An antibody Fv against a BrnT family toxin

The surface this antibody covered was a patchwork: an acidic stretch near the target's N-terminus, a cluster of phenylalanines, exposed loop backbone, and an arginine-bearing turn. The target was a BrnT family toxin from Gemmatimonadota, possibly one domain of it. Every structure and binding outcome here was a prediction, with no affinity measurement behind it.

The target sequence: MAILPDYFPDLEGFQWDAGNQAKNWDGHQVASGEIEQSFFNRPVIVAADRKHSRVEARHYLLGRSNEGRELTITFTIRGRLIRPIMARPMSRRERREYAQRKAVEAEGT

The starting Fv: VH: EVKLLESGPGLVQPSQTLSLTCTVSGFSLTTSLISWVRQPPGKGLEWIAAINPNGYKEYNSALKSRLSINRDTSKSQVFLKMNSLQTEDTAIYFCTRIRFFIFETYWGPGTMVTVSS VL: DIQMTQSPPSLSASLGDKVTITCQASQDIYKNLAWYQQKPGKAPRQLIRYASRLALGTPSRFSGSGSGRDFSFSISNVASEDIASYYCLQTGSPPTFGAGTKLEIK

Computed backbone of the complex, before any changes:
Amino acid sequence: MAILPDYFPDLEGFQWDAGNQAKNWDGHQVASGEIEQSFFNRPVIVAADRKHSRVEARHYLLGRSNEGRELTITFTIRGRLIRPIMARPMSRRERREYAQRKAVEAEGT
Amino acid sequence: EVKLLESGPGLVQPSQTLSLTCTVSGFSLTTSLISWVRQPPGKGLEWIAAINPNGYKEYNSALKSRLSINRDTSKSQVFLKMNSLQTEDTAIYFCTRIRFFIFETYWGPGTMVTVSS
Amino acid sequence: DIQMTQSPPSLSASLGDKVTITCQASQDIYKNLAWYQQKPGKAPRQLIRYASRLALGTPSRFSGSGSGRDFSFSISNVASEDIASYYCLQTGSPPTFGAGTKLEIK
């Protein structure tokens, strides 16, 4: 299945607040619903974002919306909740990594 | 097989300290969030405390001054302490694990704690 | 802390009815709400998470909706196995349960 870090599956929702709910997602026009969908649709790749972790650990997710849009989402964990920070279409490198994961999961079925 | 099992003293006296243990199997505490929930007889559910895989701890605000949650990952155990017990703390105490993104939940069978002189 | 006002506290239904239970949060909790079923003498079972997403094994006759402060939980085509108490839980920090709703069959 999808690779998930440590306790990621045990999180209990999303934190949306004034700082991120009305955000114009960096001109990429990614709706909050597409962000949420990407965490539920398979496959997913989740990894630590060590270069951007200062006070709170940051992570990124490679996933897809219900309509198949391939997205990269940066987020933090606030207690038991996911707080999205940024969302954009995957880079070429990320799409290649994601495609490899899809192939591995298809063979494992 | 994922399992959680609570154990505790059963009967305790007012003003004493409650010590509860949740023993888990089938998974590692280093990758799991464990919570405690209690239920007084004939009454509703009350969320008590949780411990995150990174050591973050969270408590019910009304009970916080009396609560402590800890874990020993090598023994697969989560501990709950509650000081200054009163008869109103009589309840069944459950430990639980919620697997949010894979749509699963696991509960222990609960352990009854009676606070009576 | 966030208070959850759950209603009704009890309700009676006939087999095949649709029943609806509500929870109102004291502040905006977005979709951070779960619904639990507890049968007598048993540990609770989560039926719904994130307001409307069914947990594994939850029959499709159960549904949840809402966001913000107002949430609903419904059982269509009530069956005898649905005799239980039902609780909402807001999953923000710290989590808090509603007071519960006891469902009985007439």

Numbering ran sequentially along each chain, not by an antibody scheme. Each variant was built on the running best and compared with it.

The first variant, isoleucine in place of light-chain Tyr50, was predicted to diminish binding sharply. The tyrosine had rested against the target's Phe14 and Glu36, hydrogen-bonding to the latter. Isoleucine offered neither ring nor hydroxyl, a plausible reason why no reliable pose emerged.

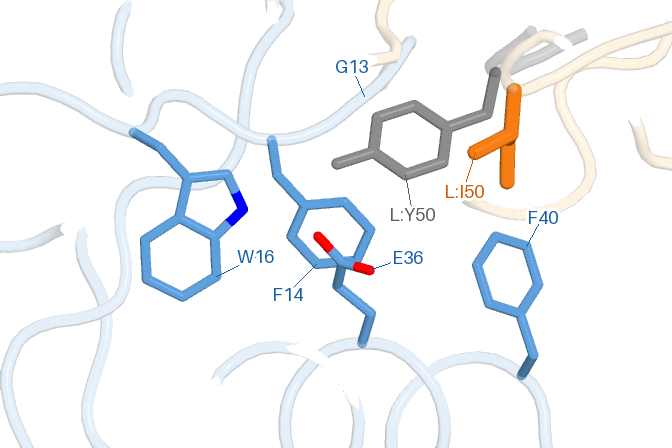
Isoleucine at light-chain 50, overlaid on the earlier pose near target Phe14 and Glu36, with old side chain gray, new orange and target blue. Throughout, dashed lines are the polar contacts of just the one model drawn; some don't hold up in repeat predictions, and the text doesn't count them.

Arginine in place of heavy-chain Ile102, with phenylalanine in place of light-chain Tyr30, was predicted to boost binding and became the running best. The arginine reached the target's Pro9, despite sitting near the like-charged Arg42. The phenylalanine still lay against target Trp16 and Gln21, giving up a hydrogen bond to the Trp16 backbone. Neither substitution could be credited separately.

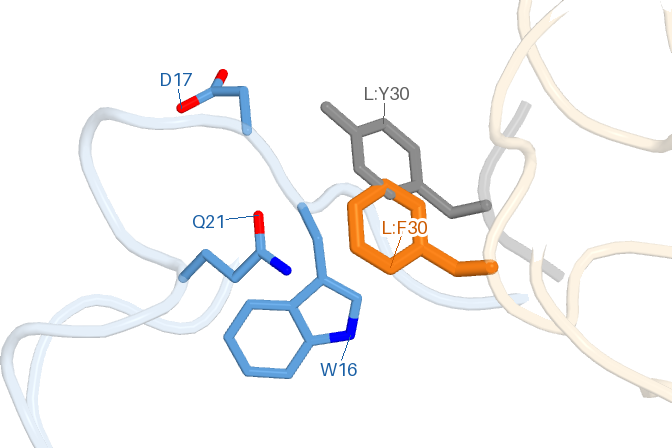
Phenylalanine at light-chain 30, with target Trp16, Asp17 and Gln21.

Next came tyrosine in place of light-chain Arg53 and arginine in place of light-chain Gly92, for a predicted boost in binding. Both were carried forward. The tyrosine kept the contact with target Phe40, perhaps suiting that ring better. The arginine retained a backbone hydrogen bond to target Arg80 and added a bond to the Trp16 backbone. Heavy-chain contacts also rearranged, leaving the cause uncertain.

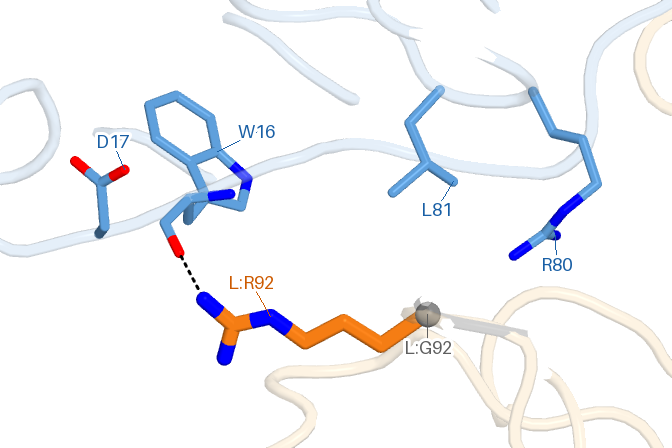
Arginine at light-chain 92, with target Trp16 and Arg80.

Threonine in place of heavy-chain Ser32, plus tyrosine in place of heavy-chain Phe101, was predicted to diminish binding. Position 32 only grazed target Asp10 either way. In CDR-H3, Phe101 had nestled among the target's Leu11, Phe14, Phe39, Phe40 and Ile82. Tyrosine left most of these and hydrogen-bonded to the backbone of Phe8 and Pro9, suggesting that its hydroxyl fitted the greasy pocket poorly.

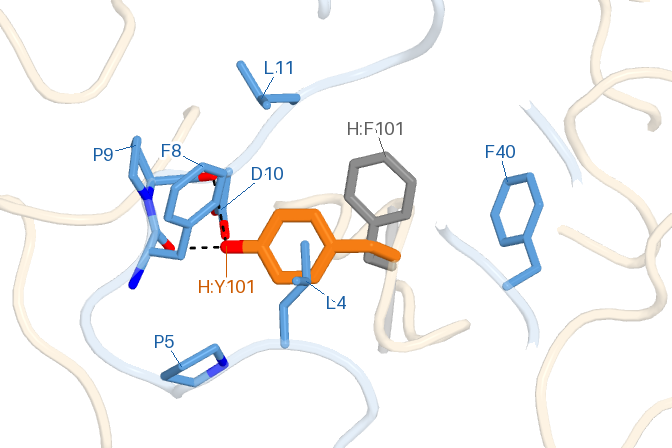
Tyrosine at heavy-chain 101, with target Phe8, Pro9, Leu11 and Phe40.

Predicted binding fell steeply with serine in place of heavy-chain Asn52 and leucine in place of light-chain Tyr53. The asparagine had hydrogen-bonded to the backbone of target Gly79, and the tyrosine had touched Phe40. Serine might have been too short, but without a dependable pose the blame could not be divided.

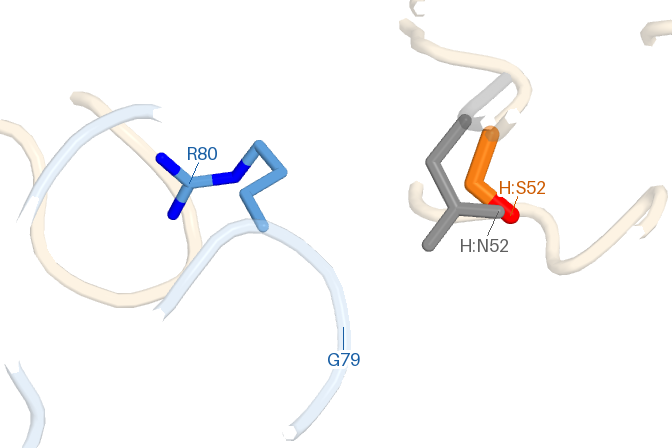
Serine at heavy-chain 52, overlaid on the earlier pose near target Gly79 and Arg80.

Tryptophan in place of heavy-chain Phe101 left predicted binding essentially unchanged, and was not kept. It held the target's Leu11, Phe14, Phe39, Phe40 and Ile82 and added hydrogen bonds, including one to the Leu11 backbone. The pocket apparently accepted a larger ring without rewarding it.

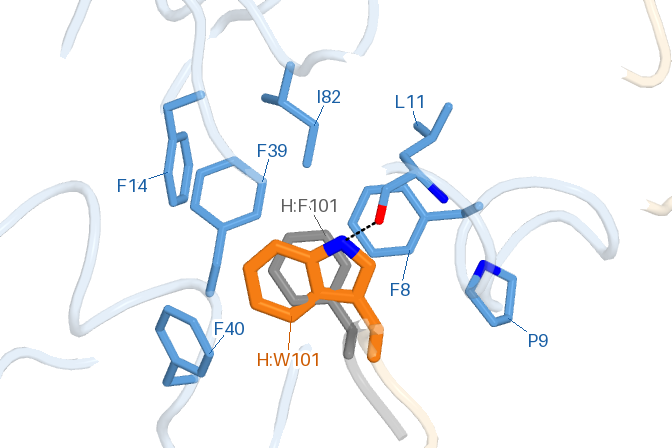
Tryptophan at heavy-chain 101, with target Leu11, Phe14, Phe39, Phe40 and Ile82.

Lysine in place of heavy-chain Phe101 was predicted to diminish binding. It abandoned the pocket for a salt bridge with target Asp6 and hydrogen bonds to nearby backbone. Those polar gains probably could not repay the lost hydrophobic burial.

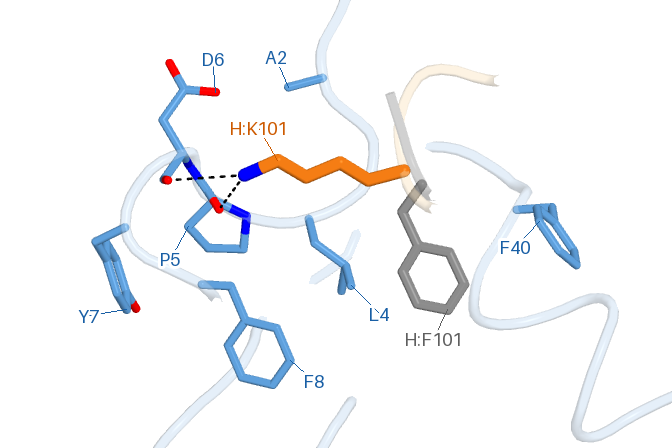
Lysine at heavy-chain 101, with target Leu4, Pro5, Asp6 and Phe40.

Arginine in place of heavy-chain Phe100, alongside asparagine in place of light-chain Thr91, was predicted to diminish binding greatly. The phenylalanine had covered the target's Leu11, Glu12, Gly13 and Phe40, while the threonine had hydrogen-bonded to the Glu12 backbone and to Arg80. The model found no convincing pose, so new contacts could not be read.

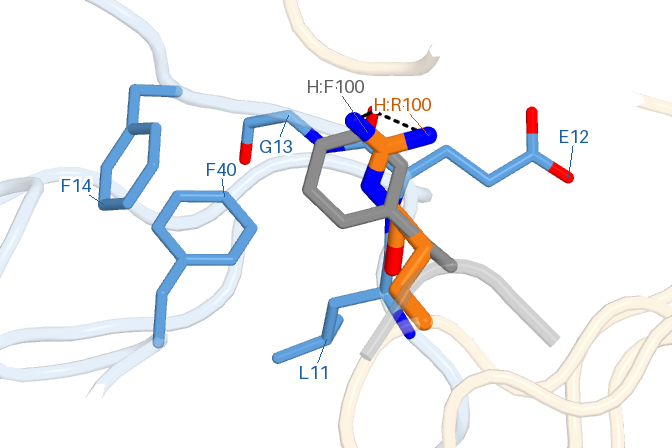
Arginine at heavy-chain 100, with target Leu11, Glu12, Gly13 and Phe40.

With lysine in place of light-chain Arg92, predicted binding held steady, and the arginine stayed. The backbone bond to target Arg80 survived, while the bond to Trp16 disappeared, suggesting that the latter contributed little.

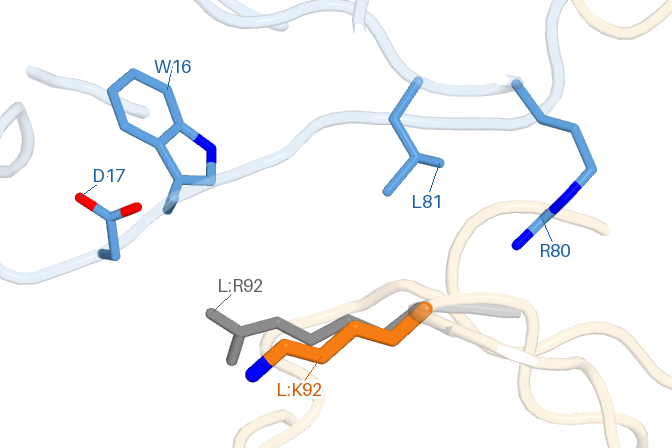
Lysine at light-chain 92, with target Trp16 and Arg80.

Methionine in place of light-chain Tyr50 and serine in place of light-chain Tyr53 brought a large predicted drop in binding. Both CDR-L2 rings had leaned on target Phe40, and Tyr50 had also bonded to Glu36. No trustworthy pose remained, as when Tyr50 alone was replaced.

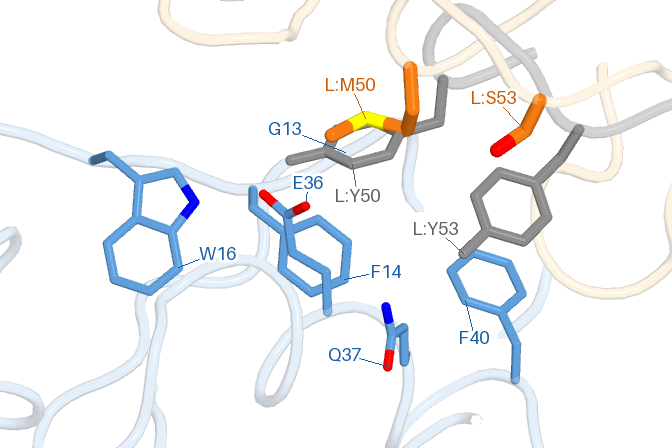
Methionine at light-chain 50 and serine at 53, with target Phe14, Glu36 and Phe40.

On its own, arginine in place of heavy-chain Phe100 was predicted to diminish binding severely. It kept target Leu11 but lost Glu12, Gly13 and Phe40, forming no salt bridge with the glutamate. This substitution could therefore have accounted for the earlier paired loss.

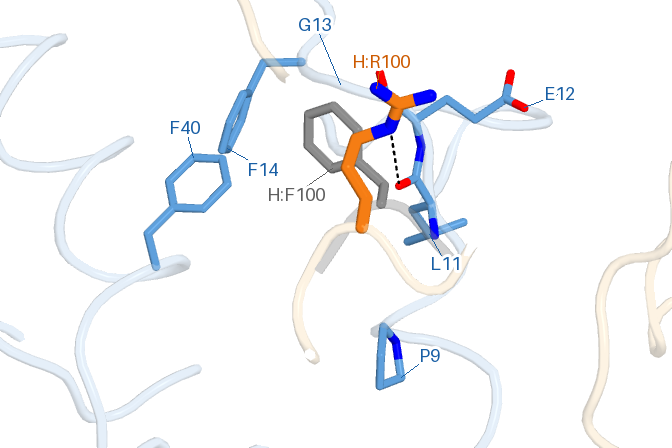
Arginine at heavy-chain 100, with target Pro9, Leu11, Glu12, Gly13 and Phe40.

Methionine in place of heavy-chain Phe100 was predicted to boost binding, giving a new running best. It let go of target Leu11 but kept Glu12, Gly13 and Phe40, and its backbone hydrogen-bonded to that of Pro9. A flexible, nonpolar side chain may have let the loop settle better than either a rigid ring or a charge.

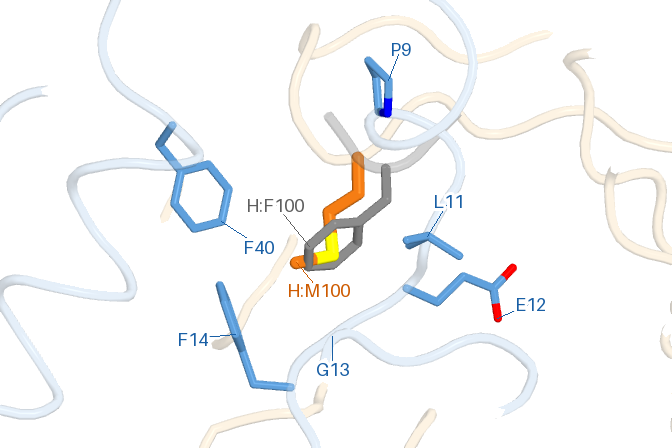
Methionine at heavy-chain 100, with target Pro9, Glu12, Gly13 and Phe40.

Alanine in place of heavy-chain Leu33 was predicted to diminish binding markedly. The backbone bond to target Asp10 persisted, but packing against Asp10, Glu12 and Arg80 vanished, as did heavy-chain Asn52's bond to target Gly79. Leucine's bulk seemed to matter even among charged neighbors.

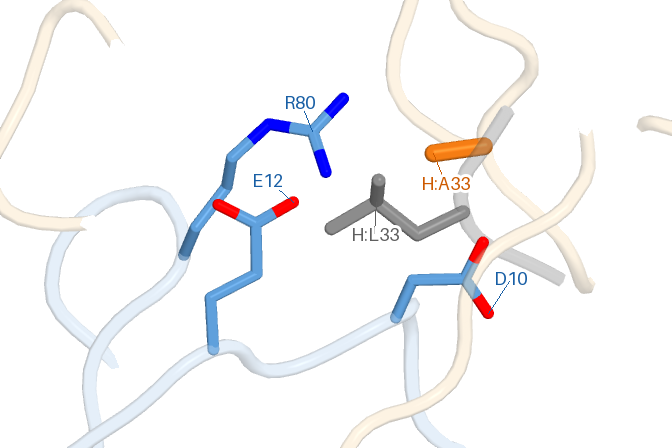
Alanine at heavy-chain 33, with target Asp10, Glu12 and Arg80.

Predicted binding declined with isoleucine in place of heavy-chain Tyr56 and leucine in place of heavy-chain Phe103. The isoleucine lost hold of target Gly79, and the leucine traded Phe40 for Met1. Either missing ring could have been responsible.

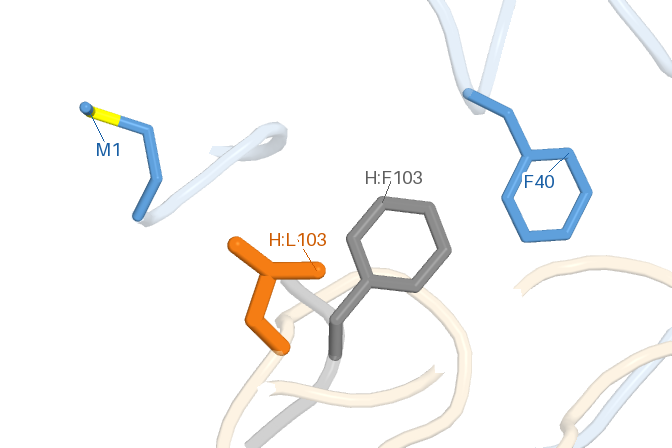
Leucine at heavy-chain 103, with target Met1 and Phe40.

Phenylalanine in place of heavy-chain Tyr56, together with proline in place of light-chain Thr91, was predicted to diminish binding substantially. Contact with target Gly79 again lapsed. Proline still touched target Glu12 and Arg80 but, lacking a hydrogen-bond donor, lost the bond to the Glu12 backbone. The two effects were not separated.

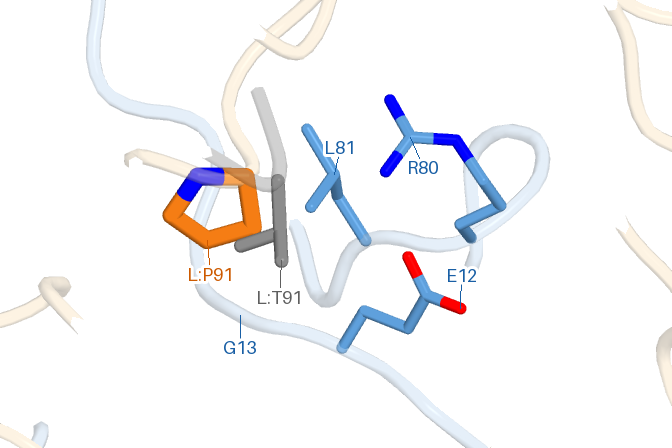
Proline at light-chain 91, with target Glu12, Gly13 and Arg80.

Arginine in place of heavy-chain Ser32 and tryptophan in place of heavy-chain Phe101 produced a steep fall in predicted binding. The arginine gained a salt bridge to target Asp10, but the tryptophan kept only Phe39 from the pocket. Since tryptophan had been tolerated before, the arginine may have displaced it, although heavy-chain Met100 was also new since then.

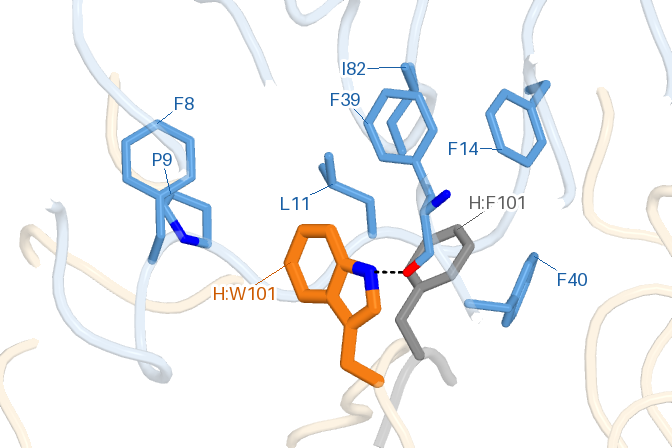
Tryptophan at heavy-chain 101, with target Phe8, Phe14, Phe39 and Phe40.

Methionine in place of heavy-chain Arg99, with aspartate in place of light-chain Asn32, was predicted to diminish binding drastically. The arginine's salt bridge to target Asp10 and the asparagine's bond to the Phe14 backbone both went. The pose shifted, and the aspartate paired with target Arg64, apparently a poor exchange for the original contacts.

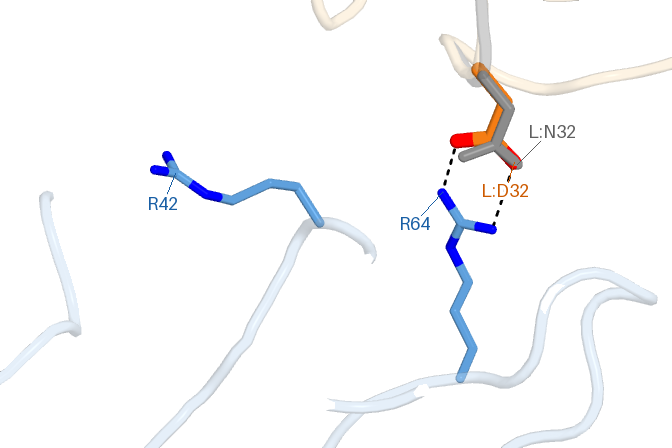
Aspartate at light-chain 32, with target Arg42 and Arg64 and the old binder overlaid on the new pose.

Glycine in place of light-chain Arg49 and leucine in place of light-chain Tyr50 were predicted to diminish binding considerably. The framework arginine had only brushed target Phe40. Leucine still met target Phe14 and Phe40 but lost Gly13 and Glu36, again suggesting that nonpolar bulk could not replace this tyrosine.

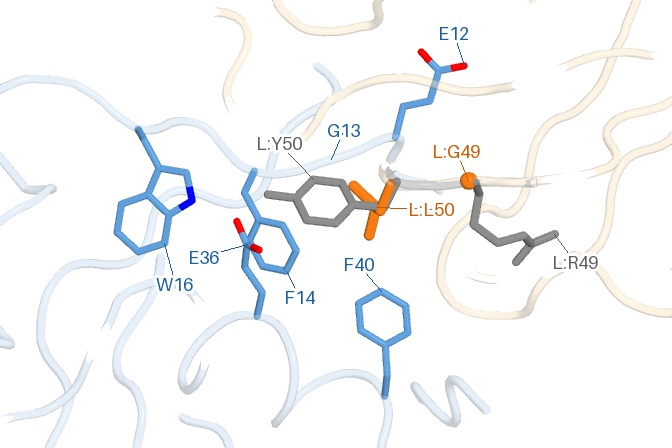
Leucine at light-chain 50 and glycine at 49, with target Phe14, Glu36 and Phe40.

The best design overall combined heavy-chain Met100 and Arg102 with light-chain Phe30, Tyr53 and Arg92. It was predicted to bind far better than the start, with a confidently modelled interface.

Its sequence: VH: EVKLLESGPGLVQPSQTLSLTCTVSGFSLTTSLISWVRQPPGKGLEWIAAINPNGYKEYNSALKSRLSINRDTSKSQVFLKMNSLQTEDTAIYFCTRIRMFRFETYWGPGTMVTVSS VL: DIQMTQSPPSLSASLGDKVTITCQASQDIFKNLAWYQQKPGKAPRQLIRYASYLALGTPSRFSGSGSGRDFSFSISNVASEDIASYYCLQTRSPPTFGAGTKLEIK

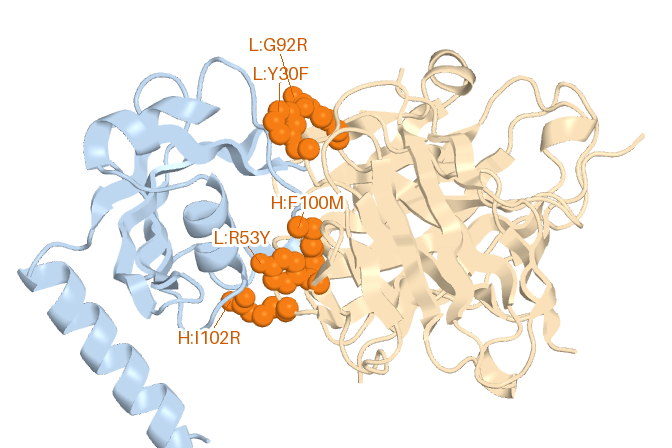
The final complex, target pale blue and binder pale orange, with side chains that differ from the start as orange spheres.

For this target, the predictions favored a hydrophobic center: phenylalanine at heavy-chain 101, filling the pocket around the target's Phe14, Phe39 and Phe40, with flexible methionine beside it at 100. They also favored leucine's bulk at heavy-chain 33 and tyrosine at light-chain 50, supplying both a ring and a hydroxyl for target Glu36. Paired substitutions gave weaker support for keeping heavy-chain Arg99 against target Asp10, heavy-chain Asn52 and light-chain Asn32 and Thr91 against exposed backbone, and rings at heavy-chain 56 and 103 and light-chain 53.

The predictions argued against positive charge at heavy-chain 100 or 101, shrinking heavy-chain 33, and aliphatic replacements for light-chain Tyr50. Above all, they disfavored buying a new salt bridge or hydrogen bond at the price of emptying the hydrophobic pocket.